# Editing a minibinder against C-phycocyanin linker protein

The target is C-phycocyanin linker protein from Cyanophyceae.

Target sequence: MVGLAEASRLGIRAFEESERVELRPNFTESDVQAVILTAYRQVMGNEHLMQRERLTSAESLLRQGEITVRDFVRALAVSELYRKKFFYGNSQVRFIELNYKHLLGRAPYDESEIAFHVDLYNEEGYEAEINSYLDSPEYLESFGENVVPYYRGFATQRGQWTVGFNRM

Starting minibinder: MVEEIIKEFEKAKEELEEMVKSGKASAKELYEQYMKLAMLLWKLQKLGVFSENPDMREVYQLMLEAYKEYYRKFKKLKAQ

Computed backbone of the complex, before any changes:
């Protein structure tokens, strides 16, 4: 299991692990470009951004190995571009749903998760809200420091009778 | 066993409650205990134990108070 509960979503593909994009030690420029484009696709919903929209400083730090993919994802999620796309024009609950999707690869499980983030945002602000996803055991177990977040719906059943799993 | 995870969860919850109540834990101590409880909660959620359980609101409130205290202390350390 990818460090998360088996999901109840339909259509989980048998080769889900082959869709992981990871920045490995001794990566090439081709490797880091794949990571950057995948991160833009996952977090911003579009890998074909105009040059002015790209976070070139964060990309440079990632190429140099000075930040992790998790740090790069954080930079994307706190950026003005992310705010324009997902924060300014959405209800608070919708923004939280998008944060779960973009940063944890799933929908919120229940109202208690949503209420946690509503209260956290109201009391500590935008960056605390974003950081709470990246500071979670679910994020670290699922993606660690150098895997780009991805959709983690219903986990594939790995050759055994794994009963009791709910959708992610 | 699920029973063992529940026991660990309840112990971790009590320990975090004591840390938050005391106000004396460091940012690192709070984060570590928060992560322990959050991990156990996540395991139980995957097993379907806590779906729509009223006690979950109390657990999330504790986690919220702990994360807020952690985050405020963490920001203080960064500002120094």
């Amino acid at each position: 299991m990818v460090g998360l509960a088996e999901a109840s979503r339909l259509g989980i593909r048998a080769f889900e692990e082959s869709e992981r994009v990871e920045l490995r030690p001794n990566f090439t420029e081709s490797d880091v470009q794949a990571v950057i484009l995948t991160a833009y696709r996952q977090v911003m919903g579009n890998e074909h951004l105009m040059q002015r929209e790209r976070l070139t400083s964060a990309e440079s730090l990632l190429r140099q190995g000075e930040i992790t993919v998790r740090d790069f994802v954080r930079a994307l999620a706190v950026s003005e571009l992310y705010r324009k796309k997902f924060f300014y024009g959405n209800s608070q609950v919708r923004f939280i749903e998008l944060n779960y999707k973009h940063l944890l690869g799933r929908a919120p499980y229940d109202e208690s998760e949503i209420a946690f983030h509503v209260d956290l945002y109201n009391e500590e602000g935008y960056e605390a809200e974003i950081n709470s996803y990246l500071d979670s055991p679910e994020y670290l177990e699922s993606f660690g420091e150098n895997v780009v977040p991805y959709y983690r719906g219903f986990a594939t059943q790995r050759g055994q009778w794994t009963v009791g799993f709910n959708r992610m | 066993m699920v029973e063992e995870i529940i026991k660990e969860f309840e112990k971790a919850k009590e320990e975090l409650e004591e840390m938050v109540k005391s106000g004396k834990a460091s940012a690192k101590e709070l984060y570590e205990q928060y992560m322990k409880l959050a991990m156990l909660l996540w395991k139980l959620q995957k097993l379907g134990v806590f779906s729509e359980n009223p006690d979950m609101r109390e657990v999330y409130q504790l986690m919220l108070e702990a994360y807020k205290e952690y985050y405020r202390k963490f920001k203080k350390l960064k500002a120094q």

Every structure and binding outcome below is a computational prediction, not a measurement.

Step 1. p.Gln45Arg — predicted call: better. On the binder's second helix, Gln45 rests against target Tyr109, whereas arginine forms a salt bridge with target Asp110. A positive side chain seems to suit this acidic patch, even though binder Tyr31 loses a backbone hydrogen bond. This design becomes the baseline.

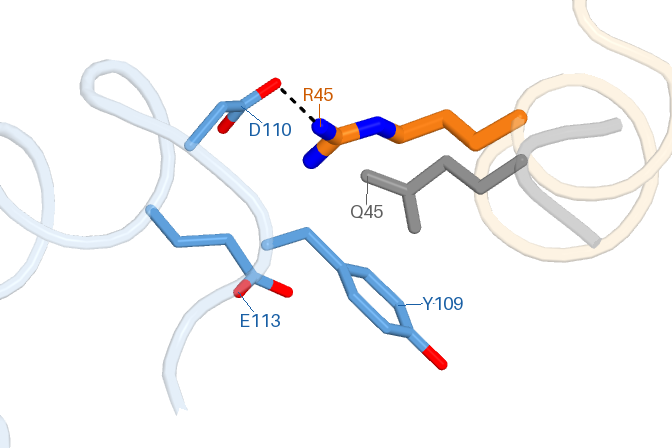
p.Gln45Arg near target Tyr109, Asp110 and Glu113, with the old side chain gray, the new one orange and target residues blue. These views use one predicted model apiece and draw its polar contacts as dashes; the text counts only contacts that most of the models share.

Step 2. Computed for p.Tyr67Phe: weaker binding to the target. This third-helix ring still packs against target Leu120 and Ser132, but without its hydroxyl it gives up hydrogen bonds to Asp135 and the Ser132 backbone. Those bonds probably account for the difference, and tyrosine stays.

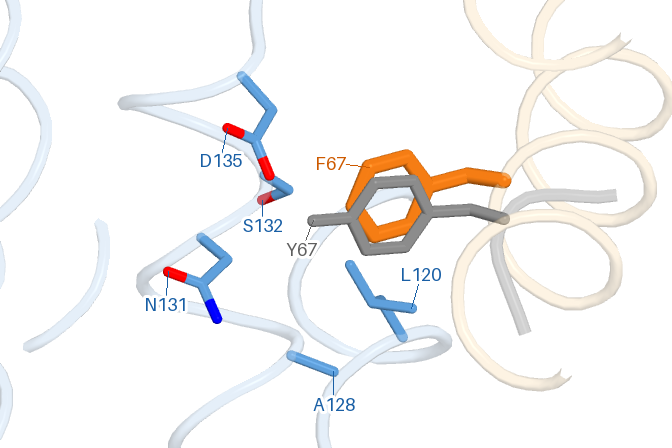
p.Tyr67Phe beside target Leu120, Ser132 and Asp135.

Step 3. If p.Ile6Leu/p.Ser51Ala/p.Tyr71Trp is made, binding is likely to be better. On the third helix, tryptophan keeps tyrosine's contacts with target Ala128 and Asn131 and extends to Glu124 and Glu127. Ala51, in a binder loop, meets target Thr162, while position 6 stays off the interface. Binder Arg45 also pairs with target Glu113. The broader ring is a plausible contributor, though its effect is not isolated. All three changes join the baseline.

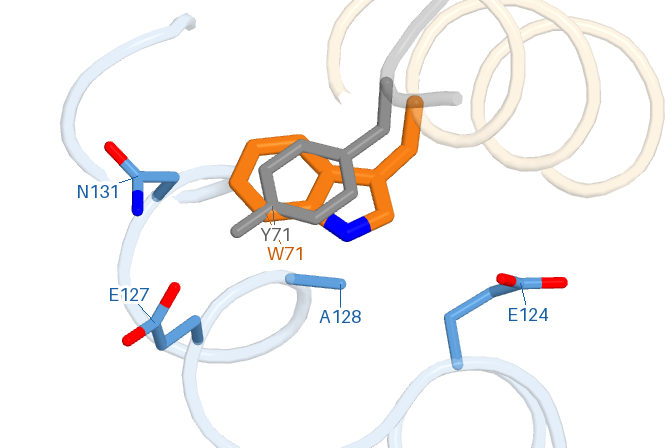
p.Tyr71Trp among target Glu124, Glu127, Ala128 and Asn131.

Step 4. p.Ala27Val/p.Met56Leu/p.Tyr60Phe/p.Glu69Leu — predicted call: better. Phe60, on the third helix, covers target Ser112, Glu113 and Phe116 just as tyrosine does. Leu56 only grazes the target, and positions 27 and 69 make no lasting contact. Binder Met35 now reaches target Leu140. Removing Glu69's charge might help against an acidic surface, but the contacts offer no clear explanation. All four changes carry forward.

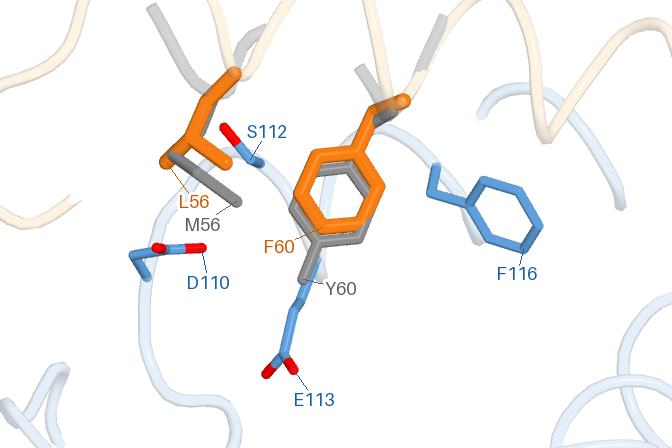
p.Tyr60Phe and p.Met56Leu near target Asp110, Ser112, Glu113 and Phe116.

Step 5. Computed for p.Lys46Met: essentially unaltered binding. Methionine on the second helix settles against target Tyr109, where lysine has no lasting contact. The extra packing apparently adds little, and the baseline keeps lysine.

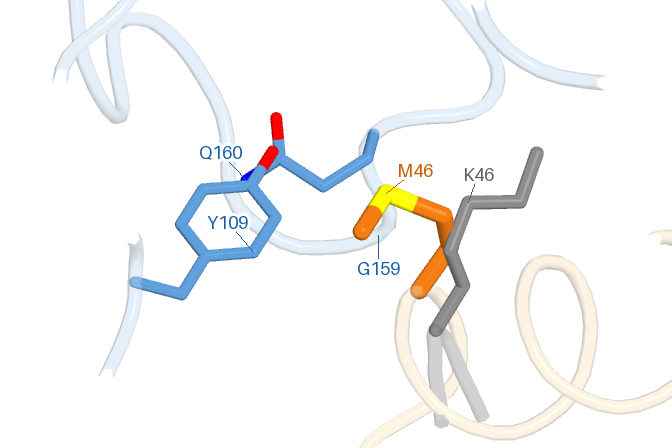
p.Lys46Met near target Tyr109, Gly159 and Gln160.

Step 6. If p.Lys78Glu is made, binding is likely to be comparable. Neither side chain engages the target from this end of the third helix. Binder Lys75 picks up a salt bridge with target Glu127, without evident benefit. The change is not kept.

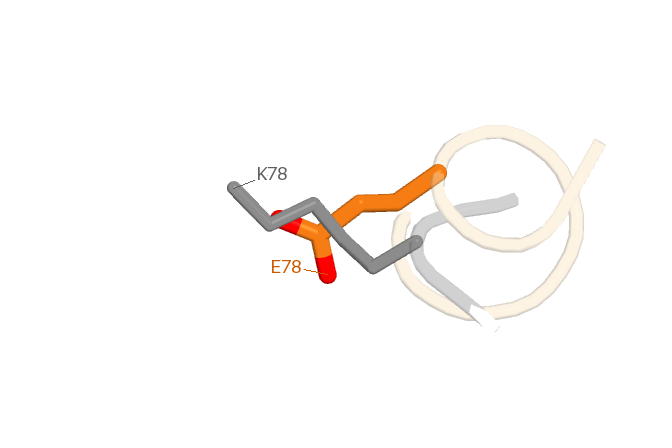
p.Lys78Glu, with no target residue close enough to draw.

Step 7. p.Tyr34His/p.Phe60Ile/p.Leu64Phe — predicted call: much worse. Isoleucine loses Phe60's packing on target Ser112, Glu113 and Phe116, and histidine loses Tyr34's light touch on Phe116 and Asp135. Phe64 keeps leucine's partners and reaches target Glu123, which binder Lys68 stops packing against. Poorer coverage around target Phe116 may be the cost, but no single change can be blamed. The baseline stands.

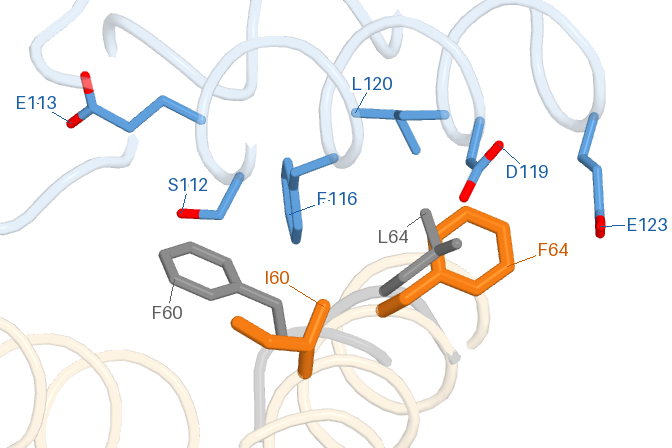
p.Leu64Phe and p.Phe60Ile around target Ser112, Glu113, Phe116, Leu120 and Glu123.

Step 8. Computed for p.Leu56Thr: about the same binding. Leucine brushes target Asp110 and Ser112, and the smaller, polar threonine brushes only Ser112. This third-helix position seems too peripheral to matter much. Leucine remains.

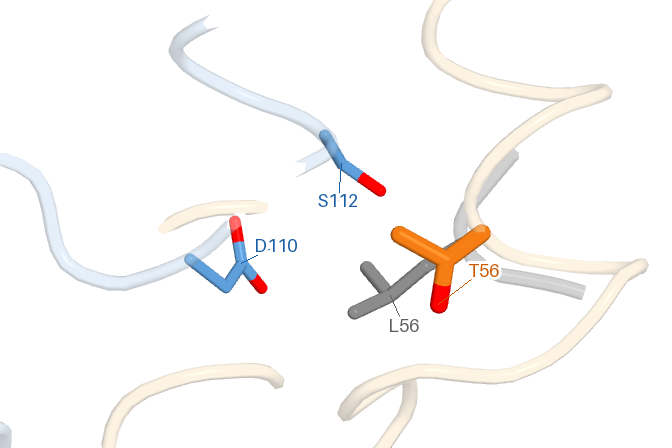
p.Leu56Thr near target Asp110 and Ser112.

Step 9. If p.Arg45Gln/p.Leu47His/p.Lys68Ala/p.Arg72Lys is made, binding is likely to be far poorer. Position 45 loses its salt bridges to target Asp110 and Glu113, position 68 loses its bridge to Glu123, and the binder shifts. Lys72 preserves arginine's pairing with target Glu124, while position 47 stays out of contact. Stripping positive charge from both interface helices probably drives the drop, consistent with step 1. The set is discarded.

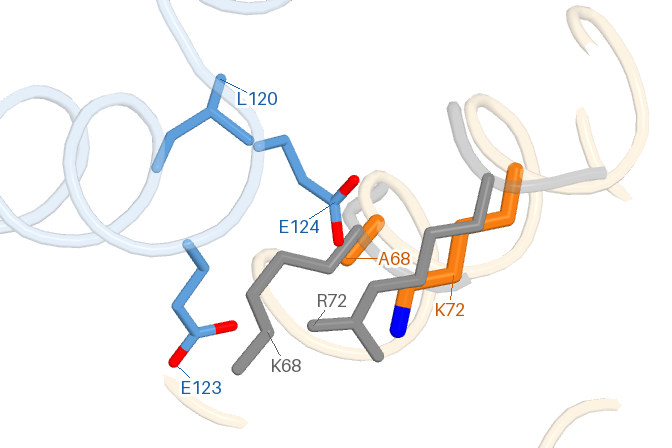
p.Lys68Ala and p.Arg72Lys facing target Leu120, Glu123 and Glu124.

Step 10. p.Trp42Lys — predicted call: much worse. Trp42, on the second helix, lies against target Glu138 and Glu141. Lysine might look like a natural partner for them, yet it makes no lasting contact and the binder docks differently. The site appears to need the broad ring more than an opposite charge, so tryptophan stays.

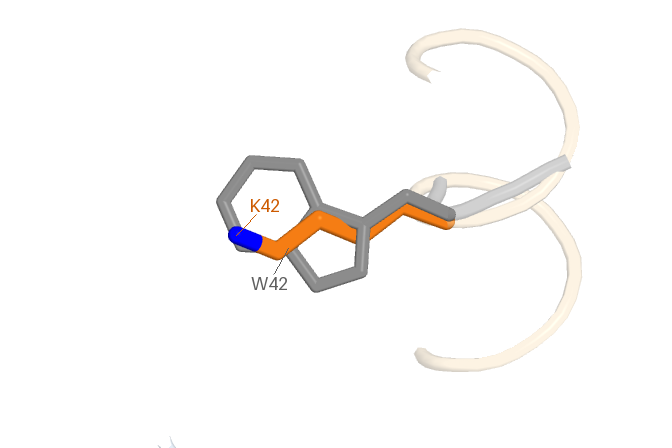
p.Trp42Lys, with the old binder laid onto the new pose and no target residue close enough to draw.

Step 11. Computed for p.Met35Gln/p.Leu56Asn/p.Phe60Tyr/p.Leu64Lys: weaker binding. Gln35 hydrogen-bonds to the backbone of target Asp135 but lets go of Ser136 and Leu140. Asn56 and Tyr60 keep their predecessors' contacts. Lys64 retains leucine's partners and adds a salt bridge to target Glu123, but it also brings charge near the hydrophobic Phe116 and Leu120, which may cost more than the bridge returns. None of these changes is adopted.

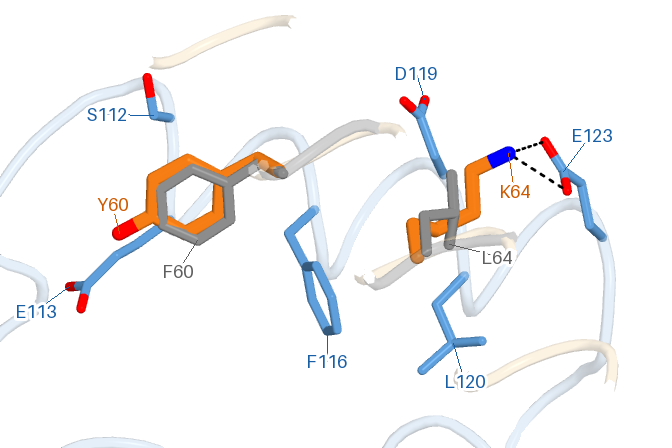
p.Leu64Lys and p.Phe60Tyr around target Glu113, Phe116, Leu120 and Glu123.

Step 12. If p.Met35Lys is made, binding is likely to be comparable. Methionine on the second helix packs against target Asp135, Ser136, Pro137 and Leu140, whereas lysine only skims that patch. Binder Tyr31 regains its hydrogen bond to the Asp135 backbone, perhaps compensating. Close packing here seems dispensable, though the baseline keeps methionine.

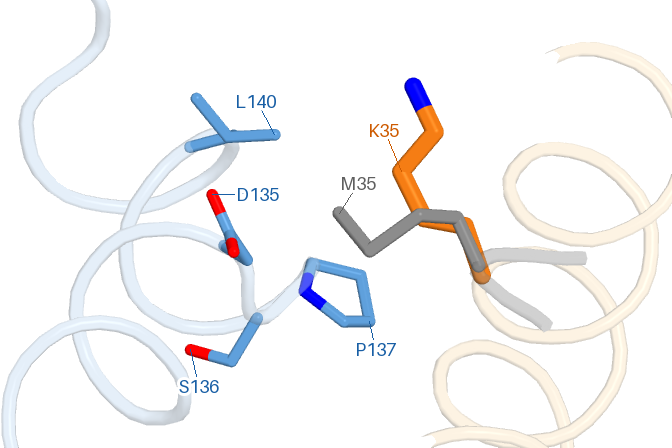
p.Met35Lys beside target Asp135, Ser136, Pro137 and Leu140.

Step 13. p.Lys43Gln/p.Lys73Arg/p.Lys78Glu — predicted call: no real difference. None of these positions holds onto the target, before or after. The bridge from binder Lys75 to target Glu127 returns, again with no evident gain. Positive charge seems to matter less away from the interface. The baseline is unchanged.

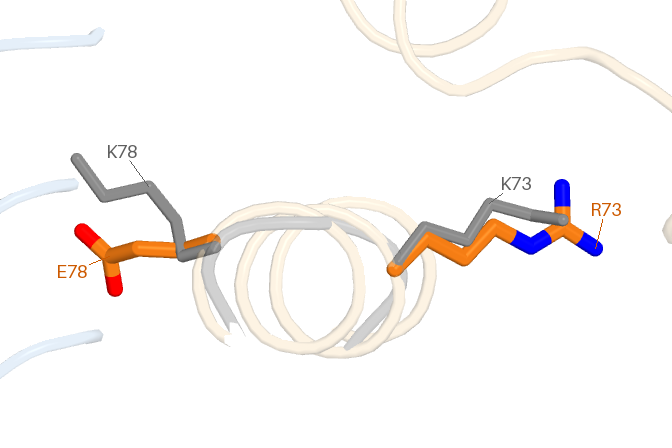
p.Lys78Glu and p.Lys73Arg, with no target residue close enough to draw.

Step 14. Computed for p.Leu16Phe/p.Gln61Arg/p.Lys73Arg: essentially unaltered binding. All three positions stay out of steady contact. Elsewhere, binder Met35 loses much of its packing, while Tyr31 and Ala51 form hydrogen bonds with target Asp135 and Asp110, respectively. These shifts may offset each other, and the changes are set aside.

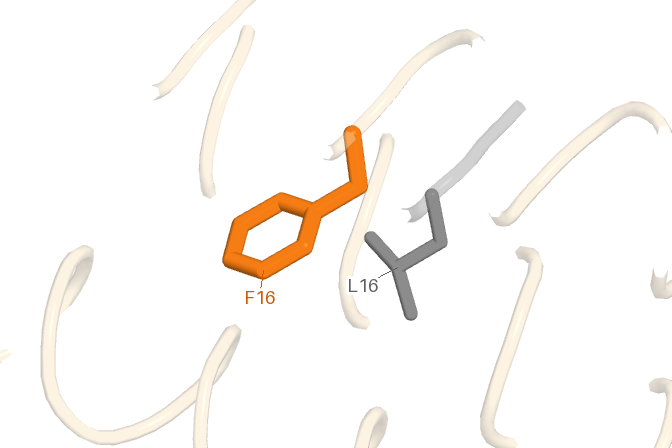
p.Leu16Phe, with no target residue close enough to draw.

Step 15. If p.Met35Gln/p.Tyr67Lys/p.Trp71Leu is made, binding is likely to be far poorer. The binder can no longer be placed reliably, so its new contacts are unknown. The set removes Met35's packing, Tyr67's hydrogen-bonding ring and Trp71's broad cover over target Glu127, Ala128 and Asn131. Losing the neighboring rings is a plausible cause. The baseline holds.

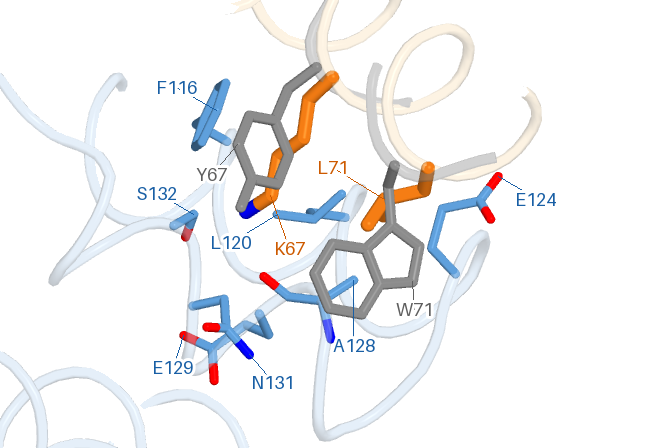
p.Tyr67Lys and p.Trp71Leu laid onto the earlier design's pose, near target Leu120, Ala128, Asn131 and Ser132.

Step 16. p.Ala51Val/p.Phe60Met/p.Leu64Gln/p.Tyr67Glu — predicted call: much worse. Again no trustworthy binding position emerges. Ala51 has no lasting contact in the baseline, but Phe60, Leu64 and Tyr67 form a stripe over target Phe116 and Leu120. Replacing them probably disrupts that packing, and Glu67 would bring negative charge toward target Asp135. The set is dropped.

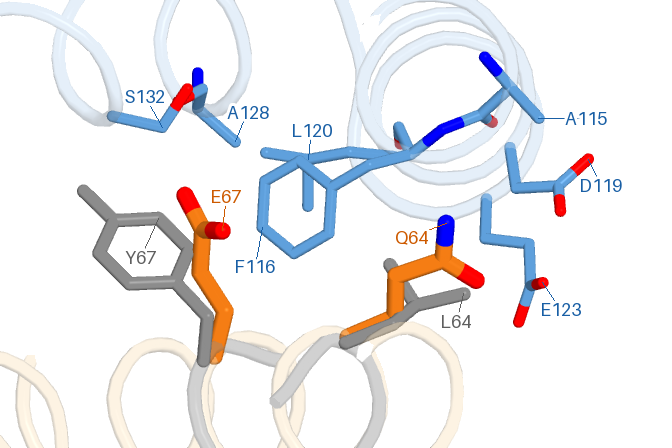
p.Tyr67Glu and p.Leu64Gln laid onto the earlier design's pose, near target Phe116, Asp119, Leu120 and Ser132.

Step 17. Computed for p.Phe60Asn/p.Leu64Lys/p.Tyr67Phe/p.Lys68Ala: weaker binding. Asn60 trades ring packing for a hydrogen bond to target Ser112. Lys64 takes over the salt bridge to target Glu123 that position 68 gives up. Phe67 still packs but lacks the hydrogen bonds, as in step 2. The new polar contacts apparently fall short of replacing the losses, and the baseline stays.

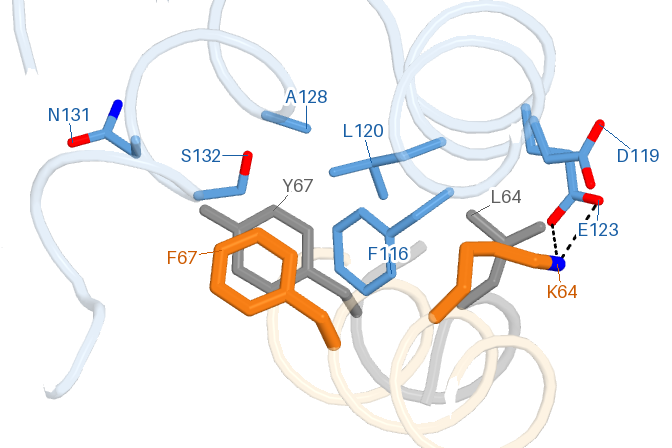
p.Tyr67Phe and p.Leu64Lys near target Phe116, Leu120, Glu123 and Ser132.

Step 18. If p.Leu16Phe/p.Lys43Gln/p.Gln61Arg is made, binding is likely to be comparable. None of these positions engages the target, before or after. Binder Met35 loosens again, while Tyr31, Tyr34 and Met63 gain contacts with target Asp135, Ser136 and Phe116, respectively. The rearrangement seems to balance out, and the changes are not kept.

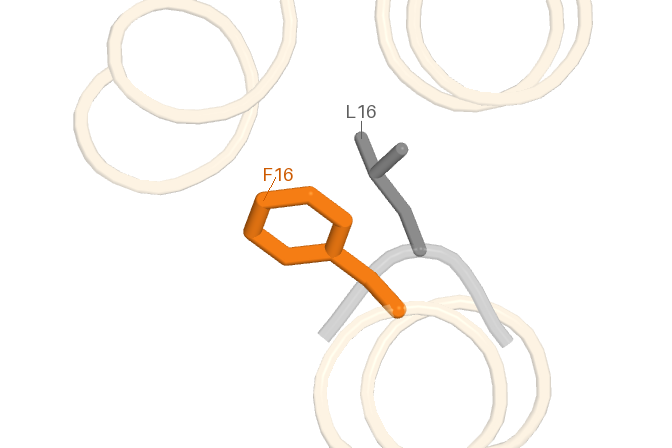
p.Leu16Phe in this variant, with no target residue close enough to draw.

The best design is the baseline from step 4, carrying p.Ile6Leu/p.Ala27Val/p.Gln45Arg/p.Ser51Ala/p.Met56Leu/p.Tyr60Phe/p.Glu69Leu/p.Tyr71Trp. It is predicted to bind far better than the start, with a confidently modelled interface.

Final sequence: MVEEILKEFEKAKEELEEMVKSGKASVKELYEQYMKLAMLLWKLRKLGVFAENPDLREVFQLMLEAYKLYWRKFKKLKAQ

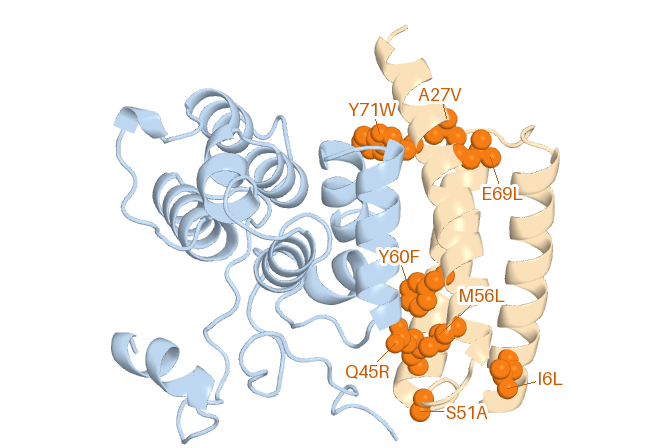
The final complex, with the target pale blue, the binder pale orange and side chains that differ from the start as orange spheres.

For this target, the predictions favor aromatic and hydrophobic packing flanked by positive charges. Single changes give the clearest evidence: binder Trp42 against target Glu138 and Glu141, Tyr67 with its hydroxyl bonding to target Ser132 and Asp135, and Arg45 facing target Asp110 and Glu113.

Combined changes suggest keeping a ring at binder position 60 and leucine at 64 over target Phe116 and Leu120, tryptophan at 71 over target Ala128 and Asn131, and positive side chains at 68 and 72 for target Glu123 and Glu124. Binder positions 35, 46, 56 and 78 appear more forgiving.

The predictions argue against replacing the main interface rings with charged or small side chains, removing Tyr67's hydroxyl, or neutralizing residues that pair with the target's acidic patches. An added salt bridge is no guarantee of better predicted binding, especially when it comes at the expense of hydrophobic packing.